# Fitting a helical minibinder to Anaerobranca YlbF

This site poses a problem of mixed chemistry: leucines and tyrosines lie among charged and amide side chains, so a binder has to cover greasy surface without stranding polar groups. The target is the cell fate regulator YlbF (YheA/YmcA/DUF963 family) from Anaerobranca, possibly just one domain of it. All structures and binding outcomes here are computed, not measured.

Target: MNIYDKAYELAKSLKELPEYKEYQRLAEIIKKDSNTLEILLDFRKKNYEIQKMQLAGKTVDPKKIEEGKKLYEIIKLNKYANDFLAMEYRLGKIILDLQRILGESIKMEFPVEDITH

Starting binder: SPAEKIVELFDEAEEELEKAKKDGDKEKLNRYAFLFVQKVNRLIRESDFSDEEKQRIYQMIWNLILMAAR

The predicted pose of the binder on its target:
């Protein structure tokens, strides 16, 4: 059996996931609503910055935390934005799980590659 | 500490993914994102992060990759 045949079967299965289909549908709706899209993008950036500072053991400015909470509450009140964020999380977890399985199953060391000069 | 090492990986990834995005080099962006995820997963496997900490790190990975892919 060809390993690449299995890879294409996995790719086909991924495209058939309800999470993928719903993510794509919601993405098309949200692209047409620039205010909602901007809120989602701002939330993603702010949440990342807050989580990174927390992981580093740093105190996060309470105003920044409150701004993130405000953005999240706006997202939760918009069904399309809320559903999109949920599908994005579910799909992301699936893809990261697949990468983890591959890395652990083969036990290859992937060296740090210097992509810059 | 393991947390400091993870933060260093994110700092490096922020720079490298932004460079690949600005160059418009989609294959370089995808290749580096894959290697970045593998390095983070290796550190998590070698460390004693709680389930909550792991979920936070995974959310950070996904958010960073999505910001760079935009």
């Amino acid at each position: 059996m060809n390993i690449y045949d299995k890879a294409y079967e996995l790719a086909k299965s991924l495209k058939e996931l309800p999470e993928y289909k719903e993510y794509q549908r919601l993405a098309e709706i949200i692209k047409k609503d620039s205010n909602t899209l901007e809120i989602l993008l701002d939330f993603r950036k702010k949440n990342y910055e807050i989580q990174k500072m927390q992981l580093a053991g740093k105190t996060v400015d309470p105003k920044k935390i409150e701004e993130g909470k405000k953005l999240y509450e706006i997202i939760k009140l918009n069904k399309y934005a809320n559903d999109f964020l949920a599908m994005e999380y579910r799909l992301g977890k699936i893809i990261l799980d697949l990468q983890r399985i591959l890395g652990e199953s083969i036990k290859m060391e992937f060296p740090v590659e210097d992509i810059t000069h | 500490s393991p947390a400091e090492k993870i933060v260093e990986l994110f700092d490096e990834a922020e720079e490298e993914l932004e460079k690949a995005k600005k160059d418009g080099d989609k294959e370089k962006l995808n290749r580096y994102a894959f290697l970045f995820v593998q390095k983070v997963n290796r550190l998590i496997r070698e460390s004693d992060f709680s389930d909550e900490e792991k979920q936070r790190i995974y959310q950070m990975i996904w958010n960073l990759i999505l910001m760079a892919a935009r």

The 70-residue binder uses three helices. Helix 1 faces target Tyr48, Lys52 and Leu55, while helix 2 faces Leu96, Gln99, Arg100 and the C-terminal tail. Helix 3 lies across the target helices bearing Tyr48 and Leu96. Each variant modifies the running best, initially the starting binder, and every change is in the binder.

## Val37Thr + Arg42Lys

In helix 2, Val37 rests against target Leu96 and Gln99, and Arg42 forms a salt bridge with target Glu109. Together, these changes leave predicted binding about as it is, so neither is kept. Thr37 retains only Gln99 and Lys42 has no stable partner, suggesting that the lost contacts contribute little.

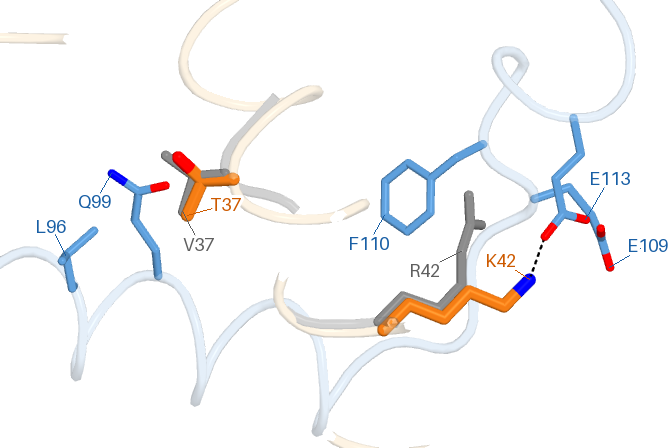
Val37Thr + Arg42Lys with target Leu96, Gln99 and Glu109, showing old side chains in gray, new ones in orange and target residues in blue. In every panel, a dashed line is a polar contact in that particular model; the text follows the consensus of the predictions, so the two can differ.

## Phe10Tyr + Glu16Val + Ile57Pro + Arg70Ile

Phe10 lies against target Tyr48, Glu16 grazes Ile115, Ile57 meets Leu55, and the terminal Arg70 meets Leu41. What this set does to predicted binding is weaken it greatly, and it is dropped. Tyr10 still meets Tyr48, but Pro57 loses Leu55 and binder Trp62 loses its hydrogen bond to the target Glu88 backbone. Proline may distort helix 3, though it need not be the only cause.

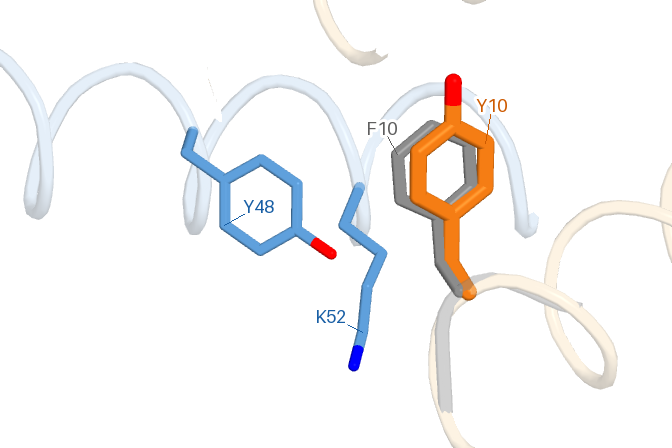
Phe10Tyr with target Tyr48 and Lys52.

## Asp11Gln + Glu14Trp + Met67Thr + Arg70Leu

Asp11 and Glu14 both pair with target Lys52, and Glu14 also hydrogen-bonds to Tyr48. Met67 covers target Arg44, Lys45 and Tyr48, while Arg70 touches Leu41. With these changes, the binder's modelled hold loosens sharply, and the variant is discarded. No reliable binding arrangement emerges. Removing both acids and shortening Met67 plausibly strips too much from around Tyr48.

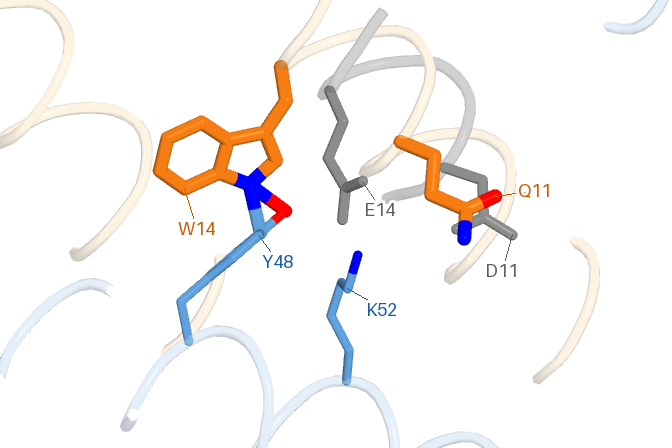
Glu14Trp + Asp11Gln with target Tyr48 and Lys52.

## Glu12Met + Val37Ile + Arg56Glu + Leu64Phe

Glu12 has no regular partner, Val37 touches target Leu96 and Gln99, Arg56 touches Gln51, and Leu64 touches Tyr48. The short version: worse predicted binding, so nothing carries forward. Ile37 and Phe64 keep those partners, but Glu56 only brushes Gln51 and binder Tyr58 loses Leu96. The larger side chains may fit less comfortably.

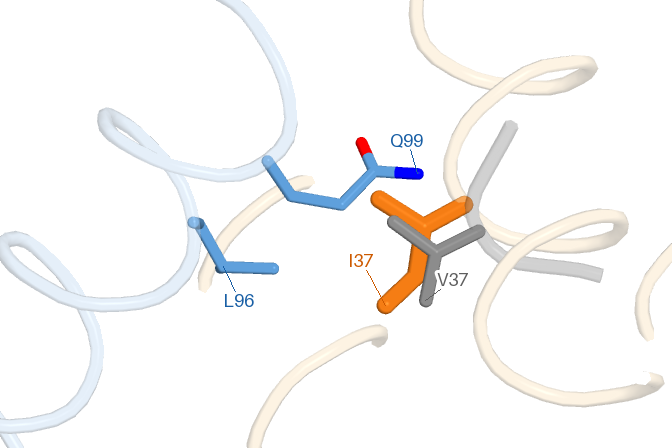
Val37Ile with target Leu96 and Gln99.

## Ile6Val + Arg42Lys + Arg45Lys + Arg70Gln

Ile6 sits on target Leu55, and the three arginines contact Glu109, Glu104 and Leu41, respectively. This variant is predicted to rank above the running best and replaces it, with all four changes kept. Val6 retains Leu55, while the lysines largely give up their acidic partners. Gln70 keeps Leu41 and adds a hydrogen bond to target Arg44. A neutral amide should suit that cationic neighbour better than another arginine, although this change is not tested alone.

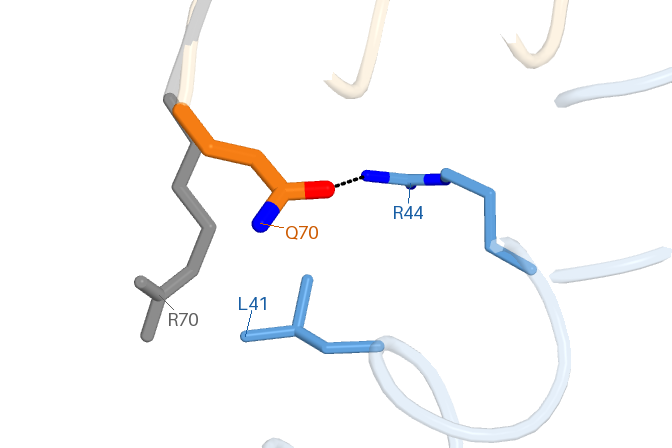
Arg70Gln with target Leu41 and Arg44.

## Ala3Tyr + Val6Tyr + Val37Leu + Gln70Val

Ala3 skims target Leu55, Val6 rests on it, Val37 meets Leu96 and Gln99, and Gln70 engages Leu41 and Arg44. This combination greatly weakens predicted binding and is dropped. Tyr3 reaches Leu55, but Tyr6 hardly does and Leu37 loses Leu96. Hydrogen bonds to target Arg44 and the Gln99 backbone disappear, so added bulk and lost polar pairing may both contribute.

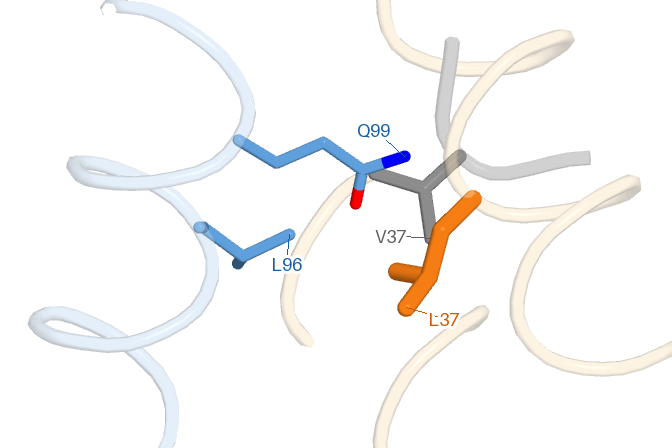
Val37Leu with target Leu96 and Gln99.

## Glu12Asp + Leu35Asn

Glu12 is off the interface, while Leu35 contacts Phe110 and Ile115 in the target's tail. The pair has essentially no effect on predicted binding and is not kept. Neither new residue holds a partner, suggesting that this hydrophobic tail contact is dispensable.

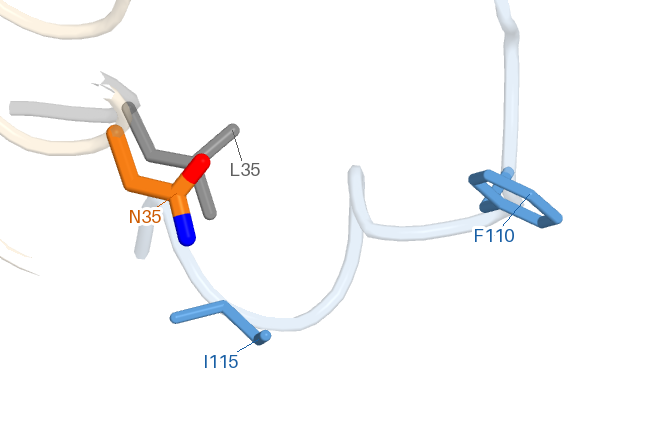
Leu35Asn with target Phe110 and Ile115.

## Leu9Asn + Glu14Gln + Gln55Leu + Leu64Ile

Leu9 has no lasting target contact. Glu14 bonds to target Tyr48 and Lys52, Gln55 hydrogen-bonds to Tyr89, and Leu64 adjoins Tyr48. With these changes, the predicted hold loosens, and the running best stays. Ile64 retains Tyr48, but Leu55 of the binder loses Tyr89 and Gln14 only grazes its partners. An amide cannot form the acid's salt bridge, which is one plausible cause.

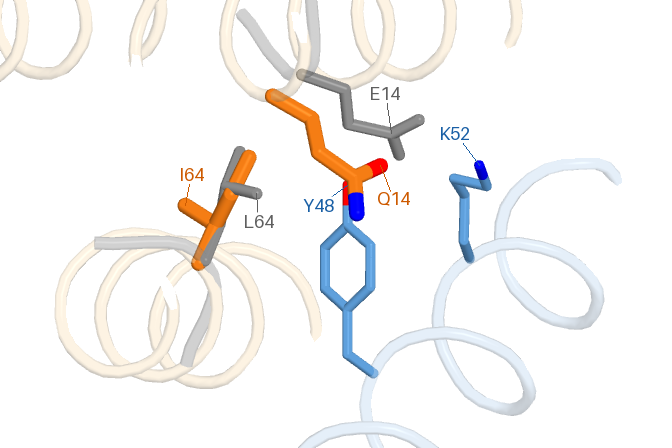
Glu14Gln + Leu64Ile with target Tyr48 and Lys52.

## Tyr32Phe + Phe34Tyr

In helix 2, Tyr32 touches target Thr116 and Phe34 touches Gln99. The short version: probably no change in computed binding, so neither is adopted. Phe32 drifts from Thr116, while Tyr34 gains a backbone-mediated hydrogen bond with Gln99. These small effects may offset each other or simply matter little.

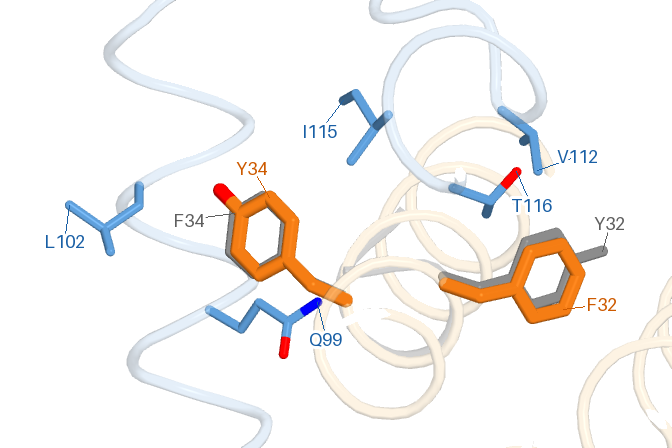
Phe34Tyr + Tyr32Phe with target Gln99 and Thr116.

## Phe10Tyr + Arg56Gln

Phe10 lies against target Tyr48, and Arg56 against Gln51. This variant is predicted to rank far below the running best and is set aside. Both contacts survive, but the binder shifts and Glu14 loses both Tyr48 and Lys52. Tyr10 now features in two large losses, so its hydroxyl may disturb this polar cluster, though Gln56 could contribute.

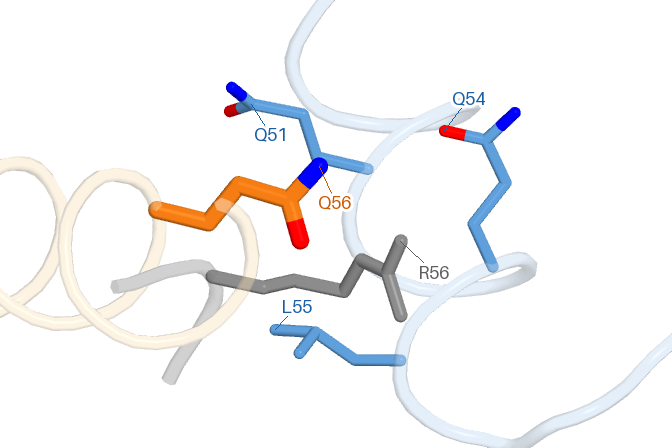
Arg56Gln with target Gln51, Gln54 and Leu55.

## Tyr58His + Gln59Leu

Tyr58 skims target Leu96 and Arg100, while Gln59 hydrogen-bonds to Gln51 and touches Tyr89. These helix 3 changes leave predicted binding about the same and are not kept. His58 and Leu59 make only glancing contacts, so the bond to Gln51 appears expendable.

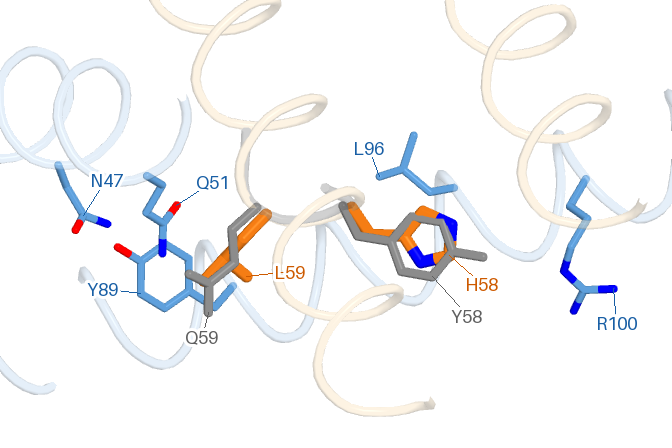
Gln59Leu + Tyr58His with target Gln51, Tyr89, Leu96 and Arg100.

## Val6Ala + Leu64Glu

Val6 covers target Leu55, and Leu64 adjoins Tyr48. What this pair does to modelled binding is weaken it, so it is dropped. Ala6 scarcely reaches Leu55, and Glu64 puts a charge against the Tyr48 ring. Reduced hydrophobic cover at either spot could explain the loss.

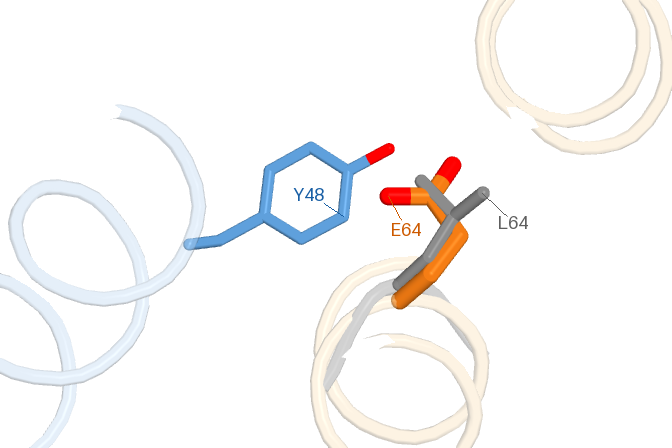
Leu64Glu with target Tyr48.

## Val37Thr + Asn41Phe

Val37 contacts target Leu96 and Gln99, while Asn41, a turn along helix 2, reaches only Arg100. With this pair, the predicted hold tightens, and it becomes the running best. Thr37 again gives up Leu96, but Phe41 spans Leu96, Gln99 and Arg100. Its ring can cover the leucine and the nonpolar stems of the other two. Since Thr37 brought no gain alongside Lys42 earlier, Phe41 is the likelier contributor, although the two may cooperate.

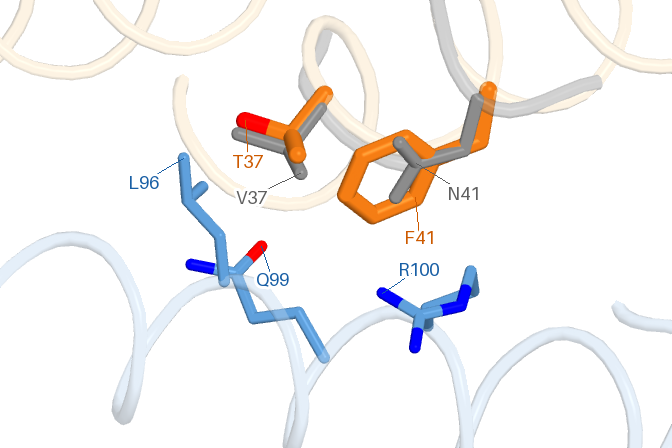
Asn41Phe + Val37Thr with target Leu96, Gln99 and Arg100.

## Phe10Met + Asp11Phe

Phe10 rests on target Tyr48, and Asp11 pairs with Lys52. The short version: weaker binding is expected, and neither change stays. Met10 only brushes Tyr48, and Phe11 touches Lys52 without balancing its charge. Binder Glu14 also ends up near target Glu49, where repulsion may add to the cost.

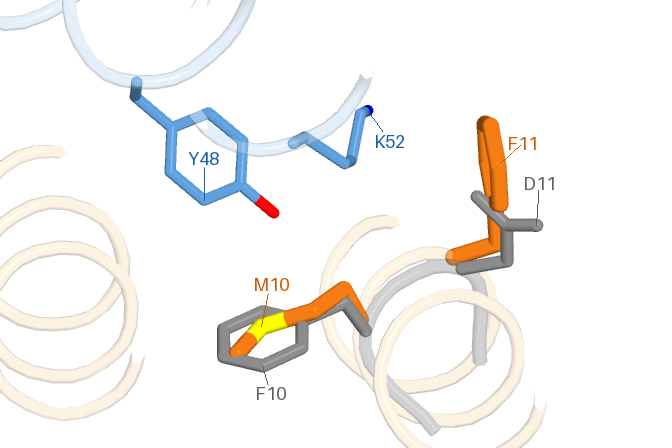
Phe10Met + Asp11Phe with target Tyr48 and Lys52.

## Val6Leu + Val7Ile + Met60Ile + Asn63Leu

Both valines touch target Leu55, with Val7 also on Ala56. Met60 spans target Tyr48, Gln51, Lys52 and Leu55, and Asn63 meets Arg44 and Tyr48. The variant is predicted to rank alongside the running best, which stays. Leu6 keeps Leu55, Ile7 picks up Lys52 as Ile60 loses it, and Leu63 trades Arg44 for Asn47. Overall coverage seems to be preserved.

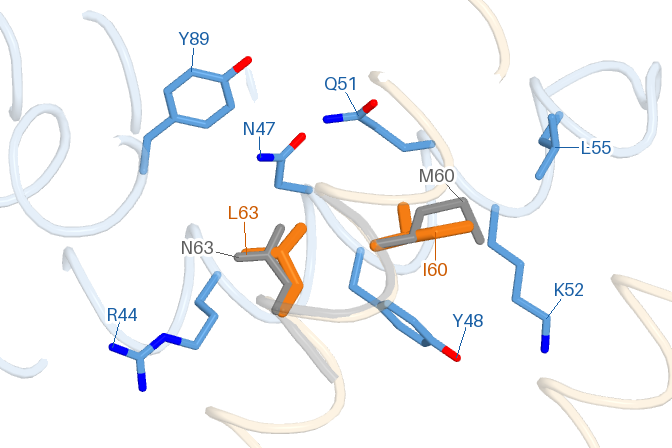
Met60Ile + Asn63Leu with target Arg44, Asn47, Tyr48, Gln51, Lys52 and Leu55.

## Lys39Asp + Leu43Val

Lys39 touches target Phe110, while Leu43 has no regular partner. The pair leaves computed binding roughly unchanged and is not adopted. Asp39 merely grazes target Val112, and Val43 stays clear. Tolerating a charge reversal again suggests that the tail matters little.

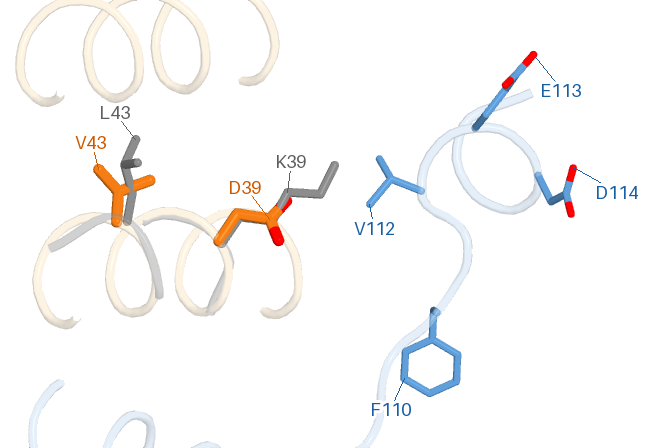
Lys39Asp + Leu43Val with target Phe110 and Val112.

## Glu8Asp + Gln59Thr

Glu8 is off the interface, and Gln59 engages target Gln51 and Tyr89. These changes do little to predicted binding, so they are not kept. Thr59 touches Gln51 without the hydrogen bond, while binder Gln55 bonds to Tyr89. As with Leu59, the glutamine appears optional.

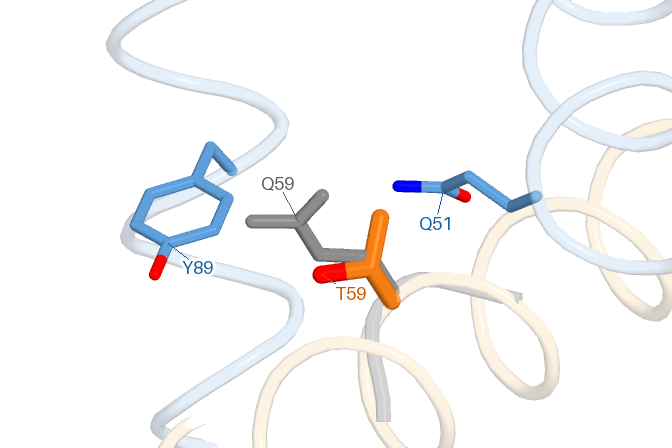
Gln59Thr with target Gln51 and Tyr89.

## The resulting design

The overall best carries Ile6Val + Val37Thr + Asn41Phe + Arg42Lys + Arg45Lys + Arg70Gln. It is predicted to bind better than the start, with a confidently modelled interface.

Final binder: SPAEKVVELFDEAEEELEKAKKDGDKEKLNRYAFLFTQKVFKLIKESDFSDEEKQRIYQMIWNLILMAAQ

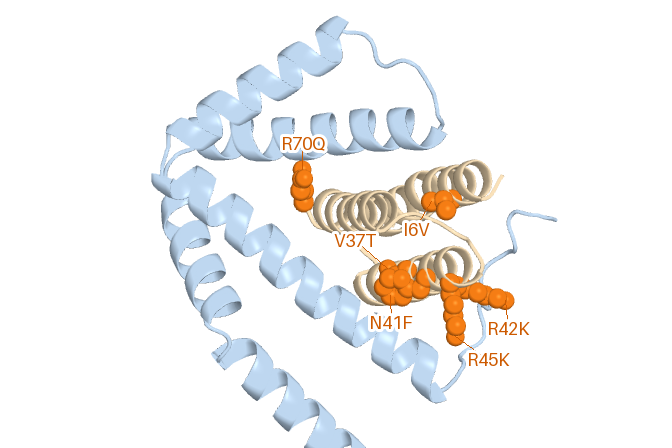
The final complex, with the target in pale blue, the binder in pale orange and side chains that differ from the start as orange spheres.

## What this target wants

Because changes came in groups, these preferences are inferences. The predictions favor surrounding target Tyr48 with binder Phe10, Met60 (or isoleucine), Leu64 and Met67, while acids at 11 and 14 pair with target Lys52. Target Leu55 suits a medium aliphatic residue at binder position 6, supported by Val7 and Ile57.

On the other side, they favor Phe41 with a small Thr37 over target Leu96, Gln99 and Arg100. Binder Trp62, never varied, contacts target Gly92, Ile95 and the Glu88 backbone. At the binder's end, Gln70 offers target Arg44 a neutral hydrogen-bond partner.

The predictions argue against proline in helix 3, tyrosine at 10, larger residues at 37, removing the acids at 11 or 14, and replacing Arg56 or Leu64. Binder position 59 and those facing the target's tail appear to allow much more freedom.